Mutating a minibinder against the exodeoxyribonuclease 7 small subunit

The starting design is a 94-residue minibinder that lays two helices and a trailing loop against a largely helical target, the exodeoxyribonuclease 7 small subunit from Sutterella.

Target sequence: MTEAVQKPARPPEELSFEEALAELEALTSQMASGTVTLEESVKGYERGAKLLLRCRSELARAREAIERIRAENPGAAEGDSPF

Starting design: SEEEEEEEIEILLAIIDSLDEAIDKVLAVLEELFEEEEYEEALEYGFQLFVSALSTLVKRFKSAESTFRARKDSKKDAFSDVPSFFFSHLSSSN

Co-folded model of the target and the binder:
Amino acid sequence: MTEAVQKPARPPEELSFEEALAELEALTSQMASGTVTLEESVKGYERGAKLLLRCRSELARAREAIERIRAENPGAAEGDSPF
Amino acid sequence: SEEEEEEEIEILLAIIDSLDEAIDKVLAVLEELFEEEEYEEALEYGFQLFVSALSTLVKRFKSAESTFRARKDSKKDAFSDVPSFFFSHLSSSN
């Protein structure tokens, strides 16, 4: 038995940063159309919050990667041998 | 050019911090909206705040991606650990 998966958005925790941002844009366009019901707006806000948390998690990873680069090169000459 | 690399790193970190703060503001608006008793009016107002904050966020991401791509072309090895989402905006067809 196959369930009809009508583009049920995947859990935001599984989305790439690009996918999460694209869904946020789609949500804003849908909600800006003025045709959503109150219930649809509430669901949109709830999913929007989860998508934002996903984006935040990815930004944290990017920050950590960049800070490691800086930590390896901060006036790096103070290490053993300057390059 | 180690000083130039440090400047670029600081610019990227500042952009990331700014984006993170923008996300926090949108999340705070959403949390406040769910505590309001008059959902219809609060949701419509919060919708405008959410859309505006998200539009600003998307613009900042696109600007940051453009800046980061320009620097990565000259510093591929140094930035190899940066998550690839900054590079997904390469202007290849499709």
């Amino acid at each position: 038995m196959t369930e009809a998966v009508q583009k049920p958005a995947r859990p935001p925790e599984e989305l790439s940063f690009e996918e999460a941002l694209a869904e946020l844009e789609a949500l804003t366009s849908q909600m800006a159309s003025g045709t959503v019901t109150l219930e649809e707006s509430v669901k949109g806000y709830e999913r929007g919050a989860k998508l934002l948390l996903r984006c935040r998690s990815e930004l944290a990873r990017a920050r950590e990667a960049i800070e490691r680069i800086r930590a390896e090169n901060p006036g790096a000459a103070e290490g053993d041998s300057p390059f | 050019s180690e000083e130039e690399e440090e400047e670029e790193i600081e610019i990227l970190l500042a952009i990331i911090d700014s984006l993170d703060e923008a996300i926090d503001k949108v999340l705070a608006v959403l949390e406040e909206l769910f505590e309001e008793e008059e959902y219809e009016e609060a949701l419509e107002y919060g919708f405008q705040l959410f859309v505006s904050a998200l539009s600003t966020l998307v613009k900042r991401f696109k600007s940051a991606e453009s800046t980061f791509r320009a620097r990565k072309d000259s510093k591929k090895d140094a930035f190899s650990d940066v998550p690839s989402f900054f590079f997904s905006h390469l202007s290849s067809s499709n």

The binder's first helix follows the target from Y45 to R70, making mostly hydrophobic contacts along with salt bridges to target R56 and R63. The second helix covers target L21, L24, T28, M31 and Y45, and the loop reaches target E18, A62 and I69. All structures and binding effects described here are computed, not measured.

Each variant is built on and compared with the baseline, the best design up to that point. Mutated residues always belong to the binder, and the partners they touch belong to the target.

1. Q: L30 in the first helix rests on target Y45 and A49, while H89 in the loop grazes target E18. What does L30->I/H89->I do? A: It is predicted to be harmless but no improvement, so the starting design remains the baseline. I30 keeps A49 and lets go of Y45, and I89 finds no lasting partner. Swapping leucine for its isomer probably preserves enough of the hydrophobic fit.

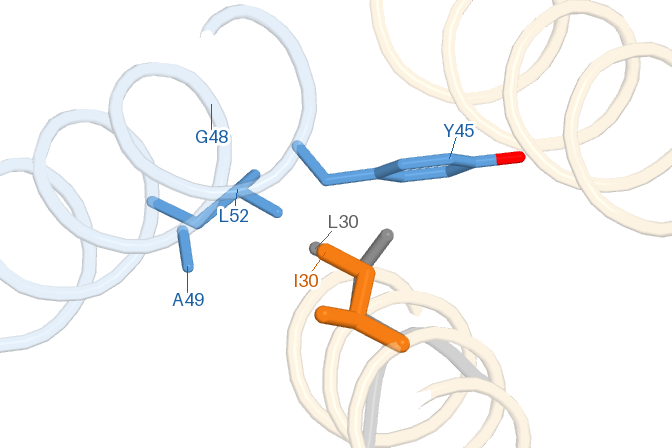
L30->I beside target Y45, A49 and L52, with the old side chain gray, the new one orange and target residues blue. Only one of the repeated predictions is pictured each time, with dashes for its possible hydrogen bonds; the discussion ignores those that don't recur across predictions.

2. Q: I23 touches target L52, C55 and R56, and F61 touches target F17, L21 and L59. How does I23->V/F61->Y fare? A: The variant is predicted to bind more tightly and becomes the baseline. V23 retains only L52. Y61 lies against F17, E18 and L21 and hydrogen bonds to E18, while binder D20 loses its salt bridge to target R56. A hydroxyl suits this spot where hydrophobic surface meets a carboxylate, but either mutation could account for the gain.

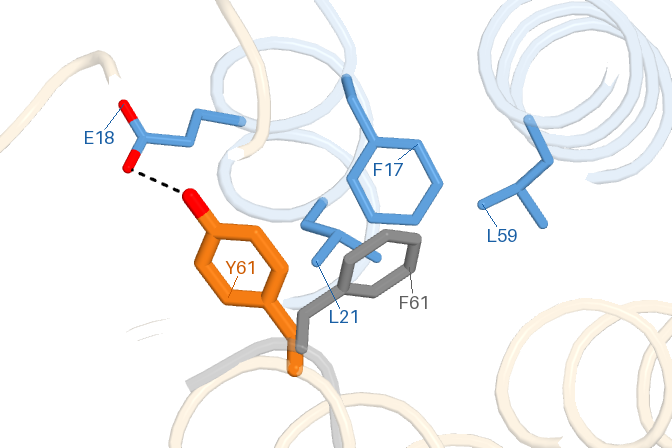
F61->Y with target F17, E18, L21 and L59.

3. Q: In this baseline, L54 contacts target L24 and E25, and H89 hydrogen bonds to target E18. What follows from L54->F/H89->L? A: The pair is predicted to be harmful. F54 adds L21 to its partners, but L89 only brushes A62 and A65, and binder F79 leaves target I69. The ring may be too bulky for its site, or the loop may settle less well.

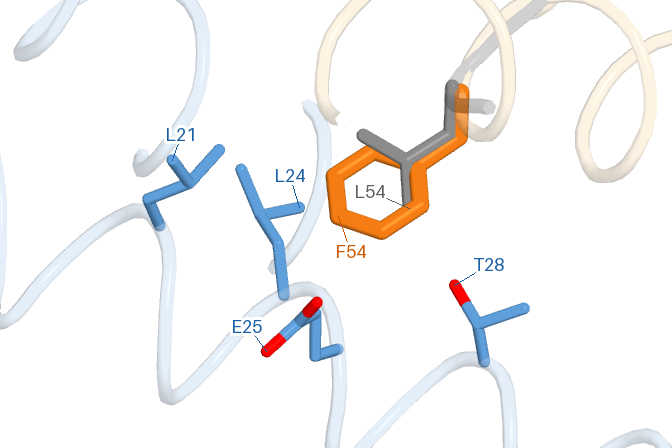
L54->F with target L21, L24, E25 and T28.

4. Q: I9 lies against target I66 and R70, and F85 against target A62. What is the effect of I9->V/F85->S? A: Predicted binding is about the same, and the baseline stays. V9 touches I69 and R70, S85 hardly reaches E18, and binder H89 loses its hydrogen bond to target E18. Neither that bond nor the ring at 85 appears essential.

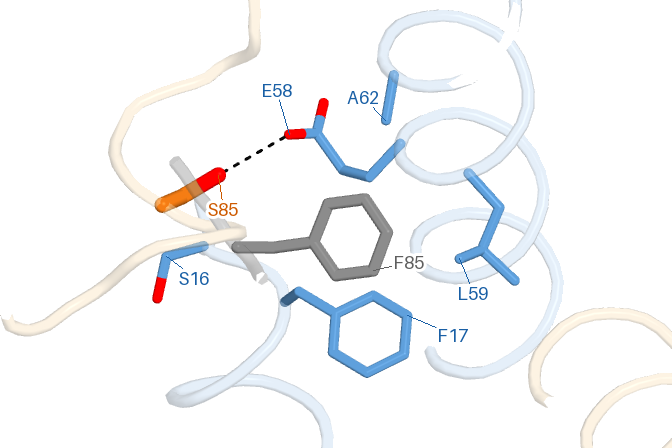
F85->S with target F17, E58, L59 and A62.

5. Q: L13 touches target I66, and Y61 sits on target F17, E18 and L21. How does L13->S/Y61->L compare? A: It is far inferior by the score. The binder cannot be placed reliably, so there are no new contacts to interpret. Serine removes hydrophobic cover from I66 and favors helices less than leucine does, which may matter, though the lost tyrosine could also contribute.

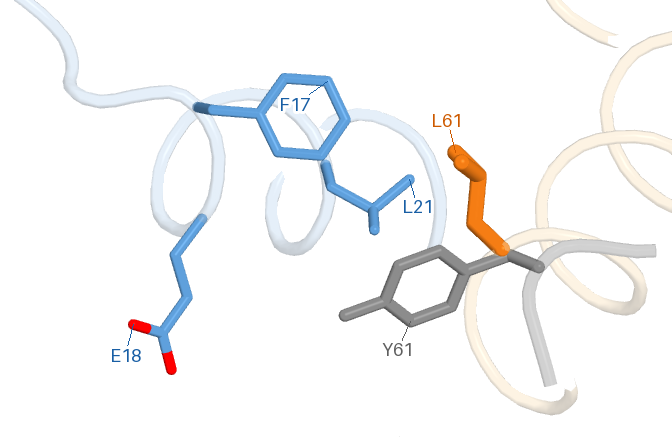
Y61->L with target F17, E18 and L21.

6. Q: F47 covers target T28, M31 and A32, and L57 meets target L21. What happens with F47->A/L57->M? A: Much weaker binding is predicted. A47 makes only a glancing contact with Y45, and M57 touches L52 instead of L21. A methyl group cannot fill the space of a phenyl ring, so an uncovered patch around M31 is a likely cause.

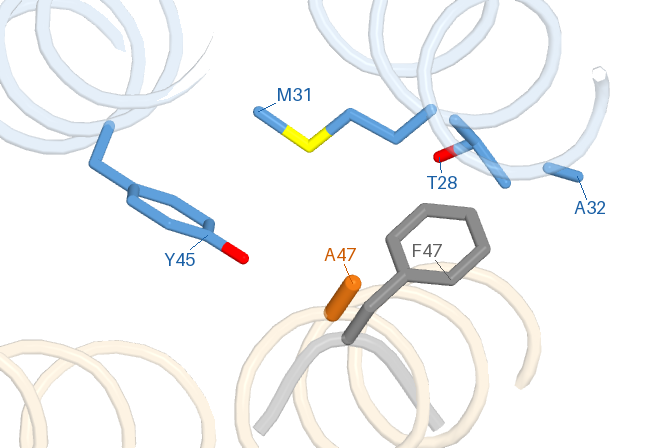
F47->A with target T28, M31, A32 and Y45.

7. Q: L30 now contacts target Y45, A49 and L52, and A78 grazes target I69. What does L30->H/A78->E do? A: It is predicted to be very harmful. H30 stays by Y45 and A49, with a backbone hydrogen bond to Y45, but loses L52. E78 only skims I69 and N73. A polar ring probably suits this hydrophobic site poorly, although the added charge in the loop may share the blame.

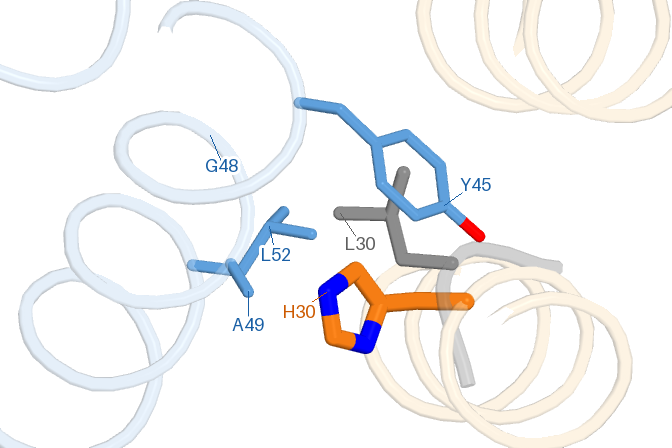
L30->H with target Y45, G48, A49 and L52.

8. Q: L33 leans on target Y45, and F85 on target A62. How does L33->I/F85->K fare? A: The score is roughly level, leaving the baseline in place. I33 still meets Y45, and K85 has no consistent partner. Position 33 seems to accept either aliphatic shape, and the ring at 85 again looks dispensable.

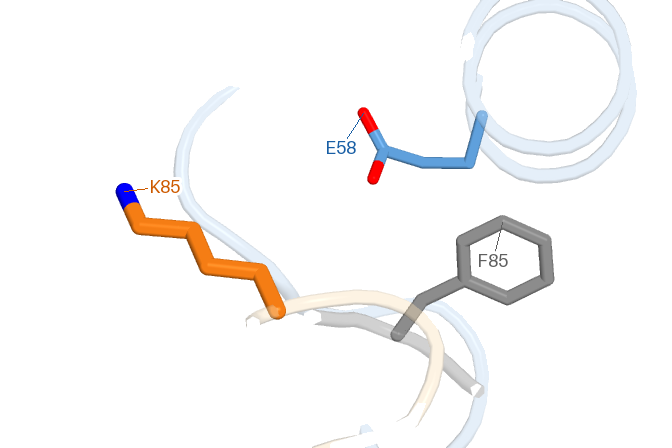
F85->K near target E58, with the old binder superimposed on the new pose.

9. Q: E5 hydrogen bonds to target N73, and L12 touches target I66. What comes of E5->L/L12->M? A: The mutations are predicted to be harmless, with no gain to carry forward. L5 rests against I69 and N73, and M12 keeps I66. Hydrophobic contact may make up for the lost hydrogen bond, while methionine is a conservative substitute for leucine.

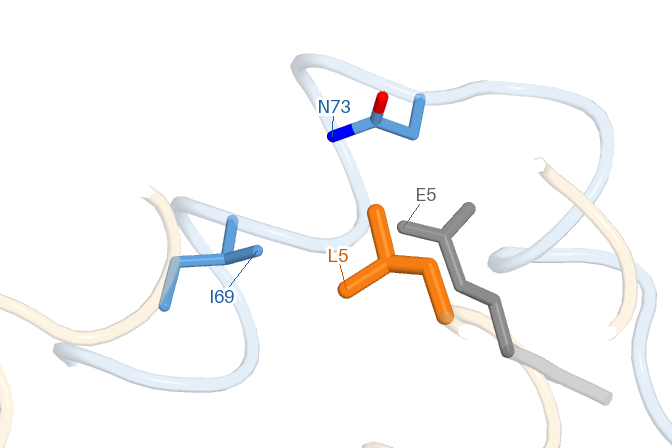
E5->L with target I69 and N73.

10. Q: E2 just reaches target A76, while Y61 touches target F17 and L21 and hydrogen bonds to target E18. What is the effect of E2->Q/Y61->T? A: Predicted binding hardly changes, and the baseline is kept. Q2 meets G75, and T61 holds only L21. The contacts do not explain why so much can be lost at so little cost. Tyrosine seems not to be required, which casts suspicion on L13->S in variant 5.

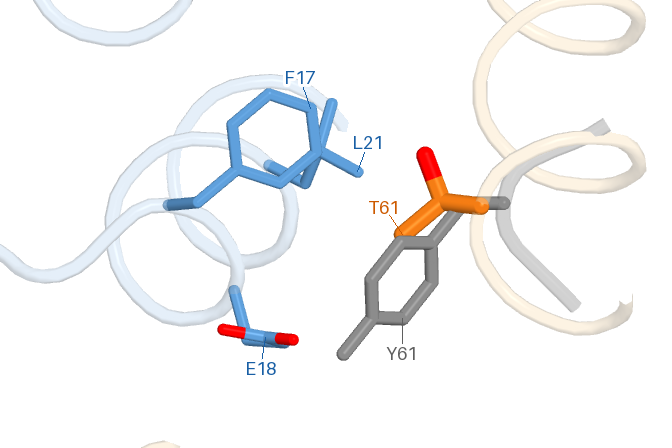
Y61->T with target F17, E18 and L21.

11. Q: L13 contacts target I66, and L54 contacts target L24 and E25. How does L13->A/L54->A compare? A: This variant is predicted to bind more weakly. A13 scarcely reaches I66 and R70, and A54 keeps only L24. Alanine is good for helices, so reduced hydrophobic packing is the likelier explanation, at one site or both.

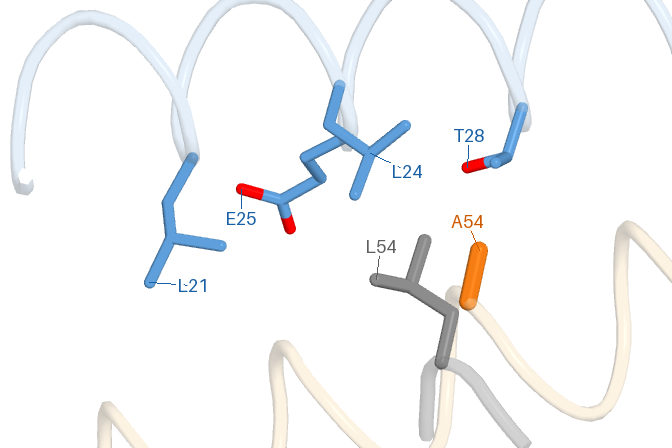
L54->A with target L21, L24, E25 and T28.

12. Q: L19 rests on target L59, and F85 on target A62. What happens with L19->Q/F85->Y? A: The result is far inferior by the score, and the modelled complex is too uncertain to show contacts. Since position 85 has tolerated serine and lysine, placing a polar amide against hydrophobic L59 is the more plausible cause, though it is not tested alone.

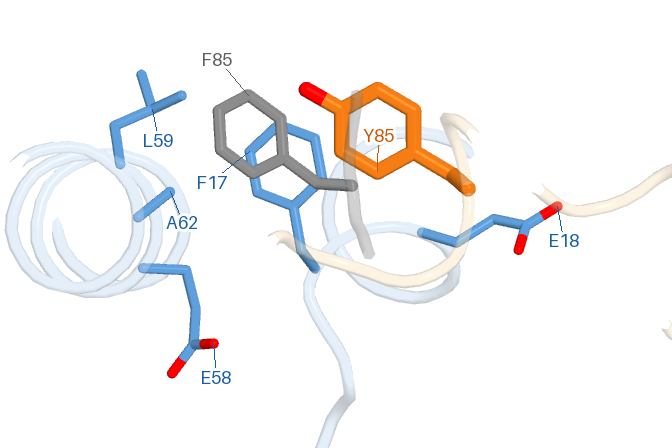
F85->Y with target F17, E58, L59 and A62.

13. Q: I9 touches target I66 and R70, and L30 touches target Y45, A49 and L52. What does I9->W/L30->W do? A: It is predicted to bind far more weakly. W9 keeps both partners. W30 spreads over M31, G44, Y45 and A49 and hydrogen bonds to the Y45 backbone. However, binder L12 and L33 lose target I66 and Y45 respectively, suggesting that the large rings push their neighbors off the surface.

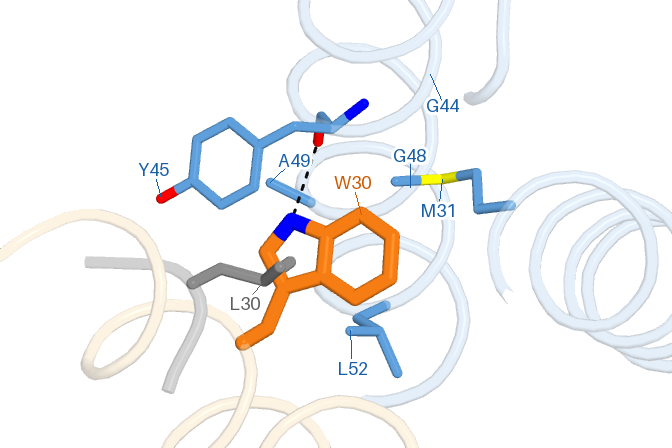
L30->W with target M31, G44, Y45, A49 and L52.

14. Q: L30 sits on target Y45, A49 and L52, and L54 on target L24 and E25. How does L30->Y/L54->E fare? A: A strongly harmful effect is predicted. Y30 keeps Y45 and A49, but binder F34 loses target Y45. E54 touches L24 and T28 and hydrogen bonds to the E25 backbone. Crowding at 30 and a carboxylate placed between hydrophobic L24 and acidic E25 could each be costly.

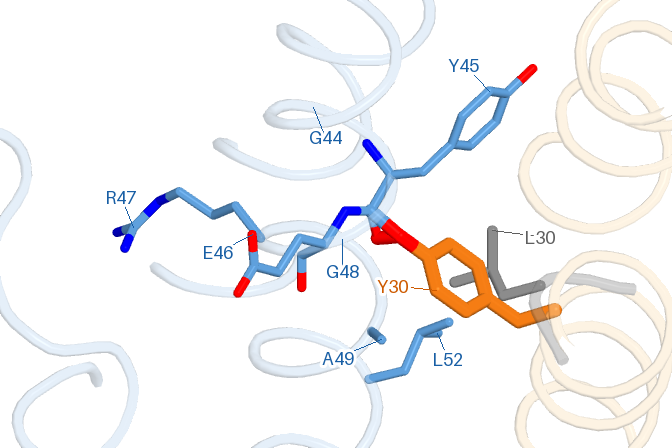
L30->Y with target Y45, G48, A49 and L52.

15. Q: L30 contacts target Y45, A49 and L52, whereas L90 in the loop has no regular partner. What follows from L30->I/L90->M? A: The pair is predicted to be helpful and becomes the baseline. I30 holds Y45 and A49, and M90 still has no partner. Binder V23 gains target C55 and R56, and binder F34 gains target V42, so the first helix may seat better. L30->I brought no gain in variant 1, however, so it cannot be credited alone.

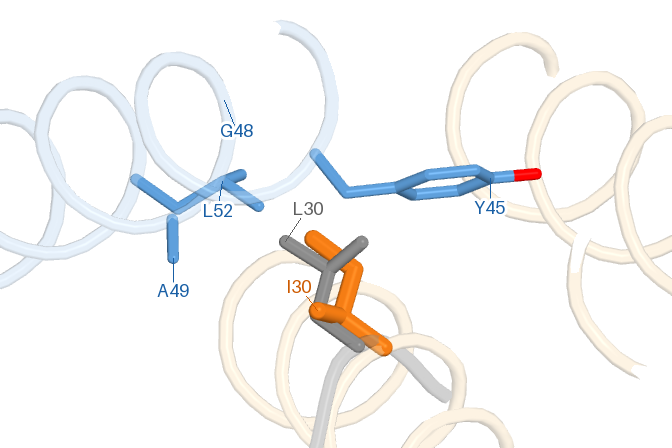
L30->I with target Y45, G48, A49 and L52.

16. Q: F47 covers target T28, M31 and A32, and D73 makes no stable contact with the target. How does F47->R/D73->A compare? A: It is inferior by the score. R47 keeps M31 and hydrogen bonds to S41 but gives up T28 and A32, while A73 stays out of contact. The new bond probably fails to repay the loss of a flat hydrophobic ring.

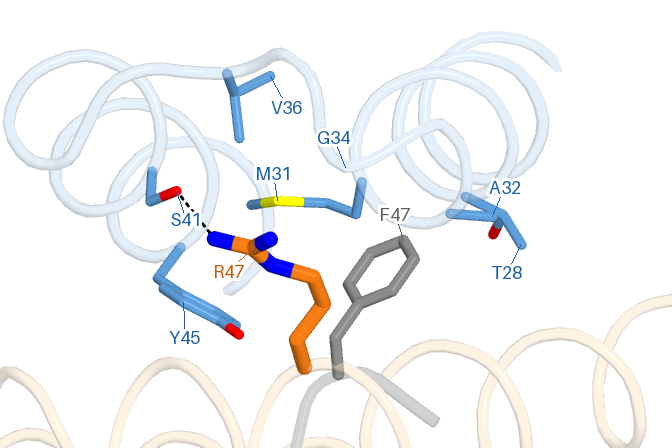
F47->R with target T28, M31, A32 and S41.

17. Q: I30 touches target Y45 and A49, and F85 now lies against target E58 and R61. What is the effect of I30->V/F85->E? A: Predicted binding is much weaker. The binder shifts on the target, with V30 keeping both partners and E85 holding none, and a new salt bridge forms between binder E6 and target R70. Valine may underfill its site, or target E58 may repel the glutamate, but the contacts do not settle which.

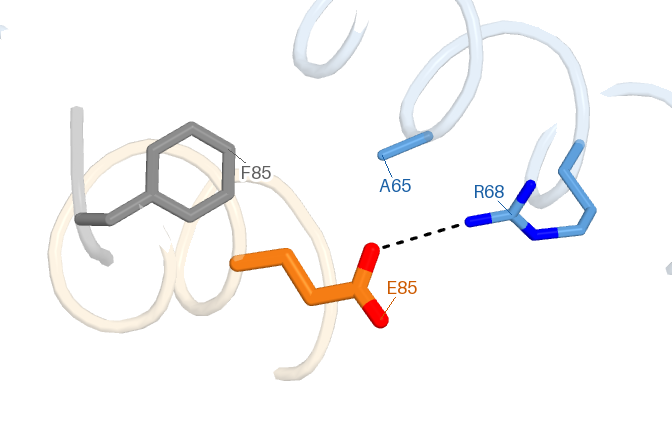
F85->E near target A65 and R68, with the old binder superimposed on the new pose.

The best design overall is variant 15, which carries I23->V/L30->I/F61->Y/L90->M. It is far superior to the start by the score, and its interface is modelled with confidence.

Final design: SEEEEEEEIEILLAIIDSLDEAVDKVLAVIEELFEEEEYEEALEYGFQLFVSALSTLVKRYKSAESTFRARKDSKKDAFSDVPSFFFSHMSSSN

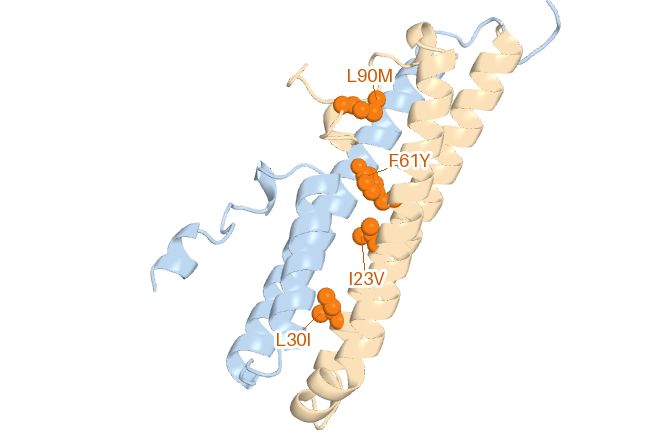
The final complex, with the target pale blue, the binder pale orange and side chains that differ from the start as orange spheres.

The predictions favor a continuous aliphatic stripe along the binder's first helix. I9, L12 and L13 cover target I66, I16 and L19 cover target L59, and V23, V26 and L27 cover target L52, with binder D17 and D24 forming salt bridges to target R63 and R56. Binder position 30, against target Y45 and A49, does best with isoleucine or leucine. On the second helix, the predictions favor phenylalanine at 47 over target T28, M31 and A32, and leucine at 54 against target L24. Tyrosine at 61 pairs well with target E18, though threonine is tolerated. Binder positions 5 and 85 accept quite different side chains, with tyrosine and glutamate at 85 remaining doubtful.

Because the mutations come in pairs, the cautions are inferences. The predictions argue against small or polar residues at binder 13, a polar residue at 19, rings or valine at 30, loss of the ring at 47, and shrinking, enlarging or charging 54. Across this surface, they favor a well-sized hydrophobic side chain over one that gains a hydrogen bond at the expense of fit.